# A nanobody against a Malvaceae TF-B3 domain

The surface covered by this nanobody lay near the C-terminal end of the target sequence, from a TF-B3 domain-containing protein of the Malvaceae. It consisted of strands rich in valine and isoleucine, a loop carrying a phenylalanine, and several charged residues nearby.

Target sequence: MTKAIVSKQLKTTDIEKRLTIPSKSLKYFPPLDGNHVVQFKARDESGHHWKFQIYTRKGKRYLKPVLTKGWREFVCTKELTIGDKVEFYMEEKEQGEAMYSVRVFRAVRIFGRIVAYVLDHKSS

Starting nanobody: QVQLVESGGGLVQAGGSLRLSCAASGSTSSLFIWGWYRQAPGKQRELVAAILPDGRPMYADSVKGRFTISRDNAKNTVYLQMNSLKPGDTAVYYCNLLLTEYGRRRNYWGQGTQVTVSS

The predicted pose of the binder on its target:
């Protein structure tokens, strides 16, 4: 696990609705195989497992994959805010299933500008 | 734990210069940002300058071109060179170190050093 398959600084829509992810990242997730949805599991930095759903719209000139189910719960539980960053990683397969991990980074602001990110570890 | 010790404050005539130093004892290998803050009588504490882990400095508009923040990582020390001082720079100056330790942010503060600029 040396490089994030998704790395996103969160915008208003990501916090309030759904996480938009780059179309090029779809290749790292389970194949859609003609469907509009695929699910995956990700373990967070505290060891908690999350189930997310990727959705793509059919018939569009360009794809806009988004995380839908599971994302709002994650945002609320982690208390994510605009400017924070999330990263997803692909782990080794276990028992034939792909497993992922997710990390949360909190923005550090100086004079109103984001200047660094601090990994949010289990602090308890 | 981290303890911060400031030095270099004093009385200086307007137009003069001072150099503040702040040395940290005890440290972590975590991401960190140094800052200098000041608080004048009857006013809120304000950030004056910061230096990022990659060495980039940032300044309040009121001190740009007059103040320079720098650091010496080997000595765990941050400096504030203050030139062209004005009476409005009179304040207690505080050193601040922002660290990350085990996924938590920690702010450490010095006790402050008085800078007084006479007209």
């Amino acid at each position: 696990m040396t490089k994030a398959i998704v790395s996103k600084q969160l915008k208003t829509t990501d916090i309030e609705k759904r996480l938009t992810i780059p179309s090029k990242s779809l290749k790292y997730f389970p194949p859609l195989d003609g469907n509009h949805v695929v699910q995956f599991k990700a373990r967070d930095e505290s060891g908690h497992h999350w189930k997310f759903q990727i959705y793509t719209r059919k018939g569009k000139r360009y794809l806009k994959p988004v995380l839908t189910k599971g994302w709002r719960e994650f945002v609320c539980t982690k208390e994510l805010t605009i400017g924070d960053k999330v990263e997803f990683y692909m782990e080794e397969k276990e028992q034939g299933e792909a497993m992922y991990s997710v990390r949360v980074f909190r923005a550090v602001r100086i004079f109103g500008r984001i200047v660094a990110y601090v990994l949010d570890h289990k602090s308890s | 734990q981290v303890q911060l010790v400031e030095s270099g404050g004093g009385l200086v005539q307007a137009g003069g210069s001072l150099r503040l130093s702040c040395a940290a004892s005890g440290s972590t290998s975590s991401l960190f940002i140094w800052g200098w803050y000041r608080q004048a009588p009857g006013k809120q504490r304000e950030l004056v300058a910061a230096i990022l882990p990659d060495g980039r400095p940032m300044y309040a508009d009121s001190v740009k071109g007059r103040f320079t923040i720098s650091r010496d990582n080997a000595k765990n020390t941050v400096y504030l060179q203050m030139n062209s001082l004005k009476p409005g720079d009179t304040a207690v100056y505080y050193c601040n170190l922002l660290l990350t330790e085990y996924g938590r942010r920690r702010n450490y503060w010095g006790q402050g050093t008085q800078v007084t600029v006479s007209s």

Every structure and outcome here was predicted by computation, and none was measured in an assay. Numbering is sequential along each chain and follows no antibody scheme.

At the start, the binder's framework residues Leu47 and Ala60 rested on target Phe111, while Ala50, Leu52 and Met58 of CDR2 together covered target Ile110, Phe111, Arg113 and Val115. CDR3 reached target Ala107, Val118 and Ser123. At each step, a script made substitutions in the parent sequence, meaning the best design so far, and the variant was compared with that parent.

## The CDR loops along the target's strands

Step 1 made Arg105→Trp in CDR3, where the arginine had hydrogen-bonded to the backbone of target Ala107. The substitution was expected to hurt and was dropped. No reliable pose emerged, so there were no new contacts to explain the result.

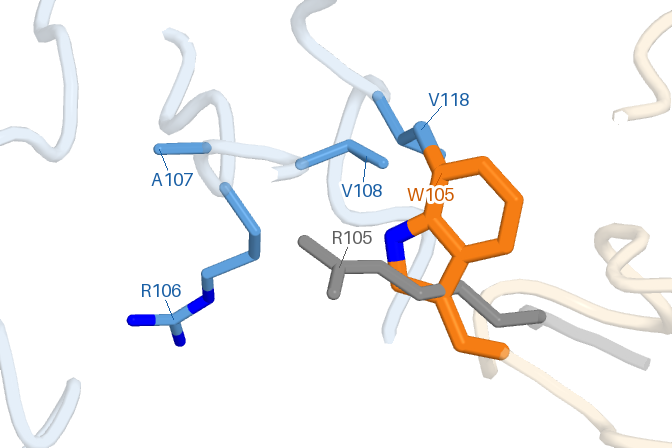
Arg105→Trp, with the old side chain in gray, the new one in orange, and target Arg106, Ala107, Val108 and Val118 in blue. The close-ups each come from a single predicted structure, whose polar contacts are dashed; some don't hold up in repeat predictions, and the text doesn't count them.

Step 2 combined Leu52→Phe in CDR2 with Tyr102→Trp in CDR3. The leucine had rested on target Val115, and the tyrosine had grazed target His121. The pair was expected to hurt badly. The variant could not be placed with confidence; either larger side chain may have been hard to accommodate.

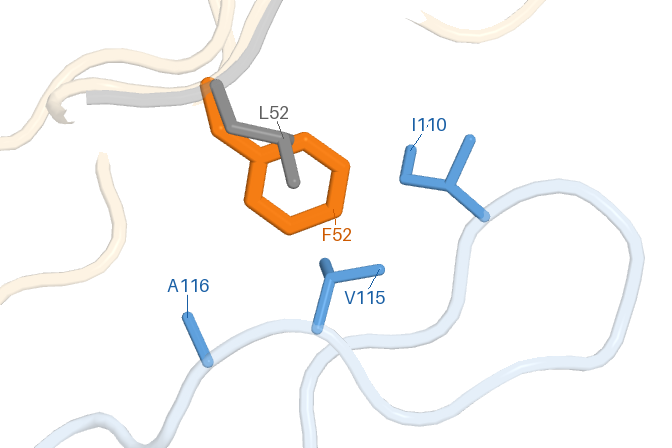
Leu52→Phe, laid onto the parent's pose, near target Ile110, Val115 and Ala116.

In step 3, Leu31→Ile in CDR1 accompanied Arg105→His. The leucine had only brushed target Ala116 and Val118, while the arginine had its bond to target Ala107. Together they were expected to hurt, and the starting design remained the parent sequence. In a shifted pose, His105 lay against target Val118, Ile31 had no stable contact, and binder Met58 left target Val115. The lost contacts may have outweighed the new one.

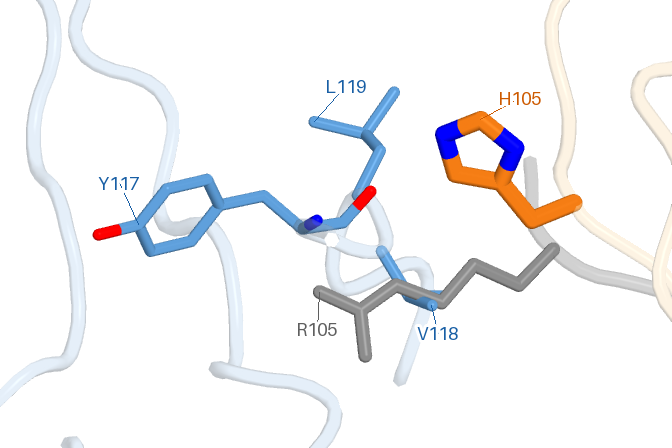
Arg105→His near target Tyr117, Val118 and Leu119, with the old binder laid onto the new pose.

Step 4 paired Thr100→Ala with Arg105→Trp, replacing CDR3 residues that had contacted target Val118 and Ala107, respectively. This combination was expected to help, and it became the parent sequence. Ala100 stayed on Val118, while Trp105 hydrogen-bonded to the backbone of target Arg106 and spread across Arg106, Val108, Ala116, Tyr117 and Val118. The gain came even though binder Arg104 approached the like charge of target Arg106 and binder Met58 lost target Val115.

Since the tryptophan alone had been unfavorable, the smaller residue at position 100 plausibly gave its ring room to settle on this largely nonpolar patch. The alanine was never tried by itself.

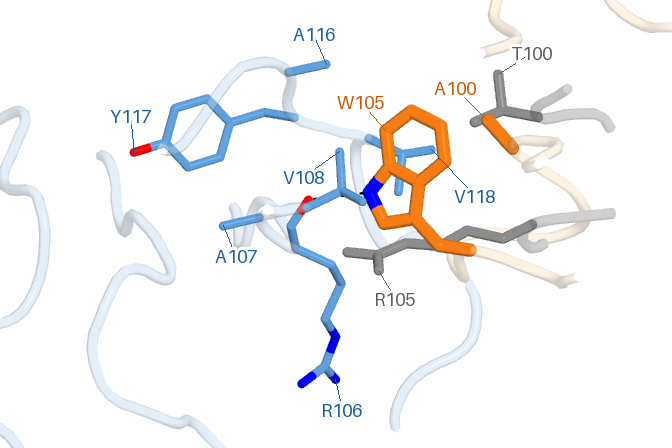
Arg105→Trp and Thr100→Ala with target Arg106, Ala107, Val108, Ala116, Tyr117 and Val118.

## The tip and base of CDR3

Step 5 introduced Gly103→Met, where the glycine had lightly touched target Arg106 and the stretch from Val118 to His121. It was expected to hurt severely. The methionine met target His121, but binder Ala100 came off target Val118, Trp105 lost its backbone hydrogen bond, and Arg104 moved away from target Arg106. A side chain here probably disturbed a loop shape that glycine allowed.

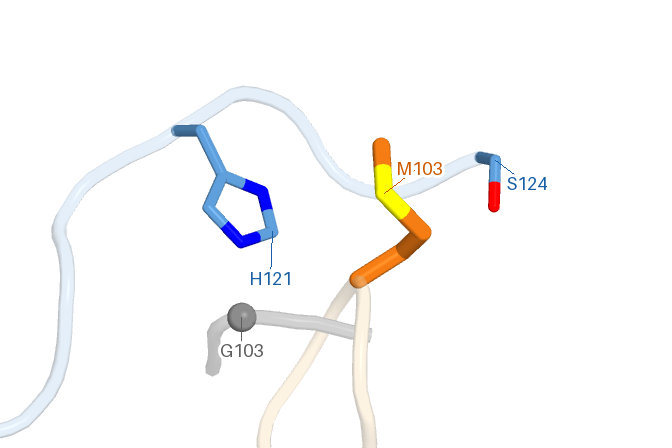
Gly103→Met near target His121 and Ser124, with the old binder laid onto the new pose.

Leu98→Ile, in step 6, altered a CDR3 residue that sat against target Val108. The change was expected to help and was carried forward. Ile98 kept that contact, and Ile33 of the binder's CDR1 now reached Val108 too. Moving the side chain's branch closer to the backbone may have let both residues fit around the valine.

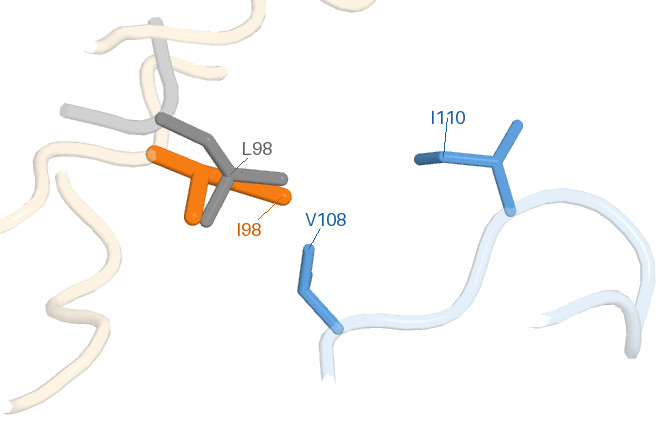
Leu98→Ile beside target Val108 and Ile110.

Step 7 brought Tyr59→His in CDR2 together with Gly103→Pro. Both old residues had made only glancing contact, the tyrosine with target Phe111 and the glycine with target Arg106 and Val118 through His121. The substitutions were expected to hurt greatly, and no dependable pose was found. Proline's constrained backbone could have distorted CDR3, although its effect was not separated from the histidine's.

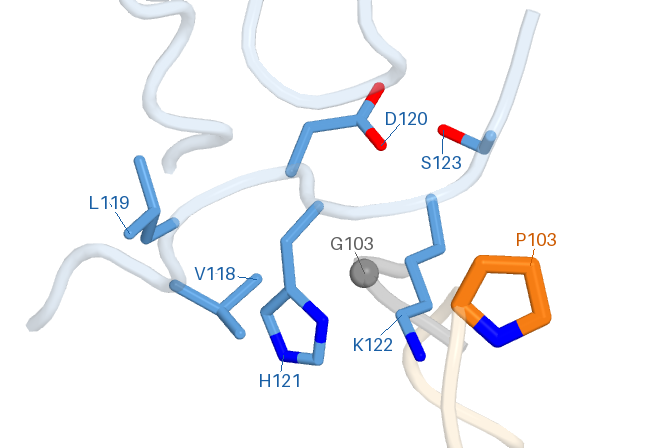
Gly103→Pro, laid onto the parent's pose, alongside target Val118 through Ser123.

## The Val118 patch and the CDR2 side

Step 8 made Leu31→Ile and Trp105→Arg. By now the leucine leaned on target Val118, and the tryptophan covered the patch spanning target Arg106, Val108 and Val118. This variant was expected to hurt binding considerably, and its position on the target was uncertain. Loss of the broad aromatic ring was a likely cause, though the CDR1 change may have contributed.

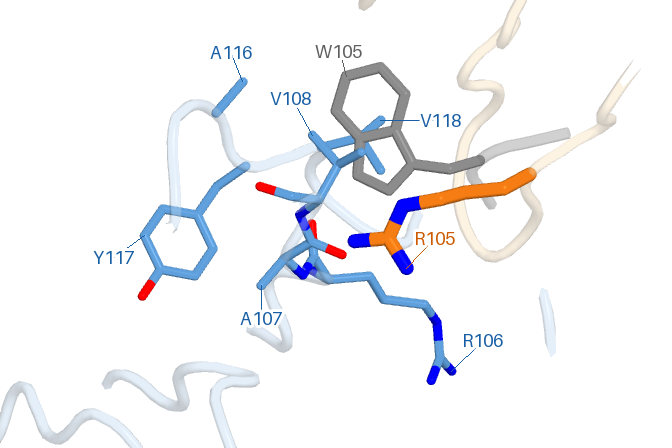
Trp105→Arg, laid onto the parent's pose, with target Arg106 through Val108 and Ala116 through Val118.

In step 9, Leu52→Ile changed the CDR2 residue lying on target Val115. It was expected to hurt a great deal. Ile52 still touched Val115, but the pose moved: binder Leu47 gained target Ile110 as Ala50 lost it, and binder Leu31 and Ile33 came away from target Val118 and Val108. The same exchange that suited position 98 apparently unseated the binder here.

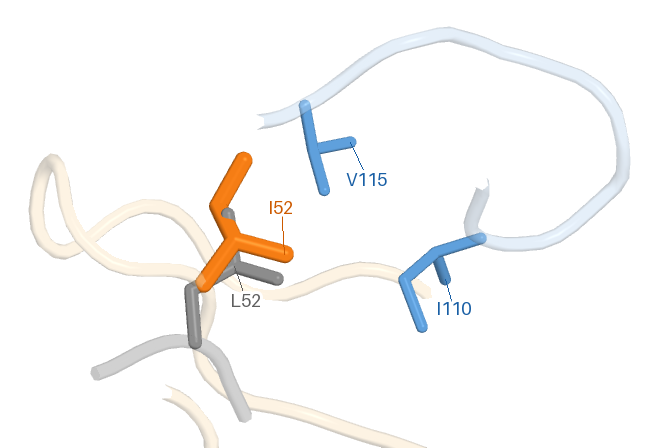
Leu52→Ile next to target Ile110 and Val115.

Step 10 reversed a charge in CDR2 with Arg56→Glu, at a residue that had no persistent target contact. The reversal was expected to hurt badly. Glu56 formed a salt bridge with target Arg113, normally a favorable pairing, so the contacts did not explain the outcome.

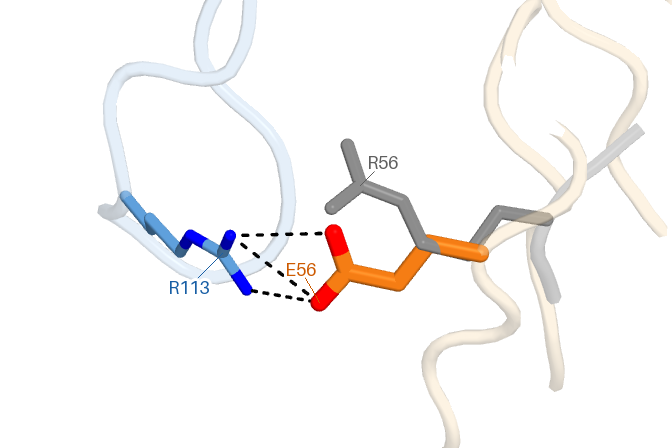
Arg56→Glu with target Arg113.

Ala100→Met and Trp105→Ile made up step 11. Both old residues had touched target Val118, the tryptophan as part of its wider patch. The two were expected to hurt substantially. Met100 reached target Ala116 and Val118, but Ile105 retained only Val118 and lacked the hydrogen bond. Binder Leu31 also lost target Val118, and binder Arg104 left target Arg106. Two aliphatic side chains seemed unable to replace a flat ring with a small neighbor.

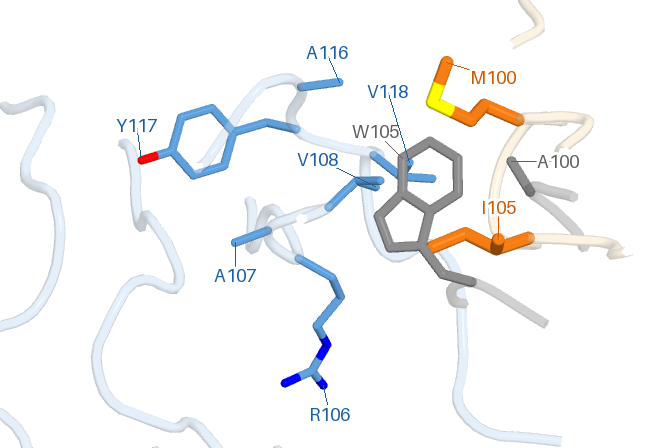
Trp105→Ile and Ala100→Met among target Arg106, Val108, Ala116, Tyr117 and Val118.

Step 12 joined Leu52→Phe to Tyr102→Lys. The leucine had been seated on target Val115, while the tyrosine now skimmed target Asp120. They were expected to hurt severely, and the model gave no trustworthy pose. Phe52 had also appeared in step 2, which made it a suspect, but it was never tested alone.

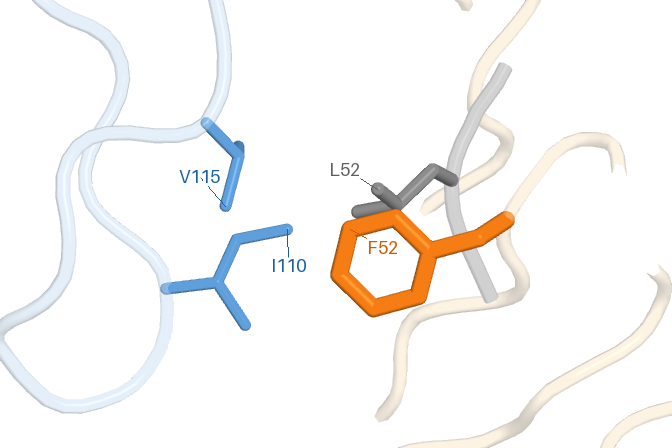
Leu52→Phe with target Ile110 and Val115.

Step 13 made Leu31→Arg and Leu52→Ala, replacing the leucines on target Val118 and Val115, respectively. The expectation was that this would hurt greatly. No convincing placement was found. A charge beside one valine or a gap beside the other could have been responsible.

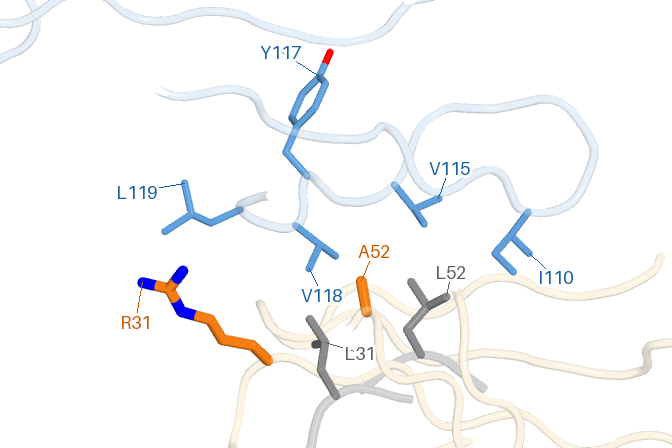
Leu52→Ala and Leu31→Arg near target Ile110, Val115, Tyr117, Val118 and Leu119.

## Around target Val108 and the C-terminal loop

In step 14, Trp105→Ala replaced the residue that bonded to target Arg106 and covered Val108 and Ala116 through Val118. It was expected to hurt heavily. Ala105 scarcely reached Val108 and Val118, binder Ile33 and Ile98 both lost target Val108, and binder Arg104 lost a salt bridge with target Glu79. This single substitution suggested that the tryptophan also held neighboring contacts in place.

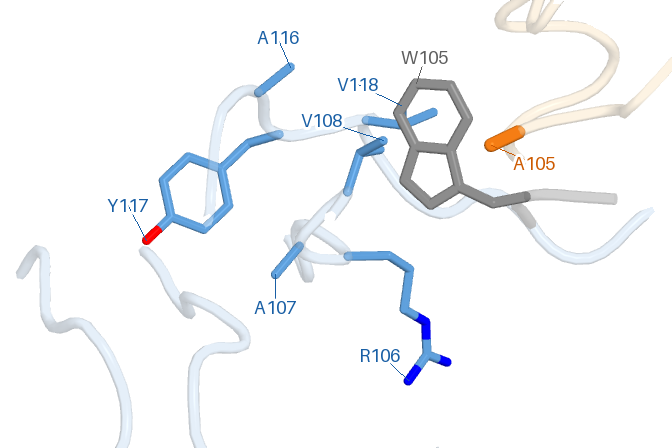
Trp105→Ala facing target Arg106, Ala107, Val108, Ala116, Tyr117 and Val118.

Step 15, Ile33→Val, shortened the CDR1 side chain that lay against target Val108 and Ile110. Removing that one carbon was expected to hurt badly, leaving the step 6 design as the parent sequence. Isoleucine's extra reach may have been needed, but there was no reliable pose to confirm it.

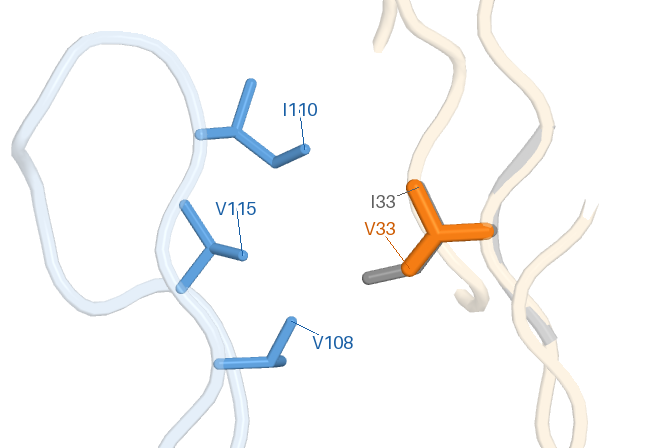
Ile33→Val, laid onto the parent's pose, near target Val108, Ile110 and Val115.

Step 16 made Tyr102→Asp in CDR3, where the tyrosine had made only faint contact with target Asp120. This was expected to help, and the substitution was kept. Asp102 settled against target Lys122 and formed a salt bridge with it. The gain probably came from exchanging a little-used ring for a complementary charge.

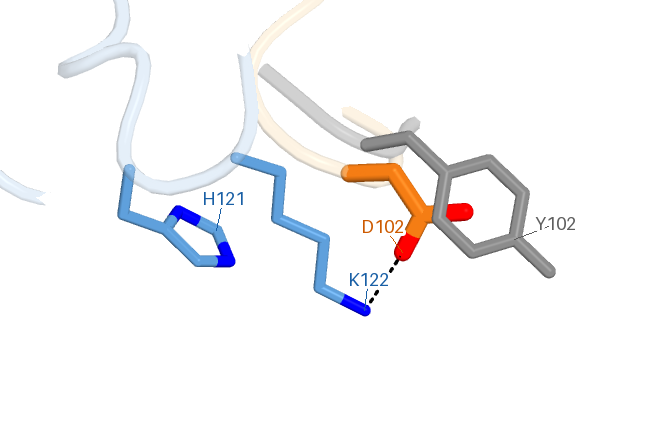
Tyr102→Asp beside target His121 and Lys122.

## The whole interface

The best design carried Leu98→Ile, Thr100→Ala, Tyr102→Asp and Arg105→Trp, all in CDR3. It was predicted to bind far better than the starting nanobody, and its interface was modelled with confidence.

Final nanobody: QVQLVESGGGLVQAGGSLRLSCAASGSTSSLFIWGWYRQAPGKQRELVAAILPDGRPMYADSVKGRFTISRDNAKNTVYLQMNSLKPGDTAVYYCNLILAEDGRWRNYWGQGTQVTVSS

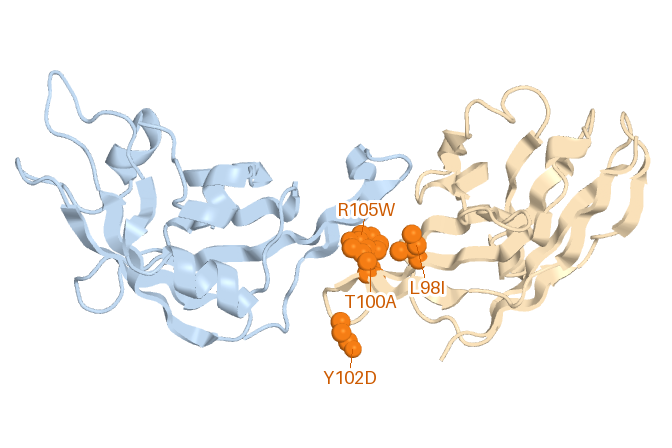
The final complex, with the target in pale blue, the binder in pale orange, and side chains that differ from the start as orange spheres.

The predictions favored close hydrophobic packing over the target's strands. In the binder, that meant tryptophan at 105 over target Val108 and Ala116 through Val118, together with a small alanine at 100. Isoleucines at 33 and 98 flanked target Val108, and leucine at 52 sat on target Val115. Binder Leu47, Ala50, Met58 and Ala60 covered target Ile110 and Phe111, though they were never varied. Among the charged contacts, aspartate at 102 suited target Lys122, while the unchanged Arg104 paired with target Glu79 and Asp120.

The predictions went against replacing binder Gly103, shortening Ile33, reshaping Leu52, making Arg56 acidic, or removing Trp105 once Ala100 was present. Neither a conservative substitution nor a new salt bridge guaranteed a predicted gain, and the favored side chains were those that left most of the surrounding packing intact.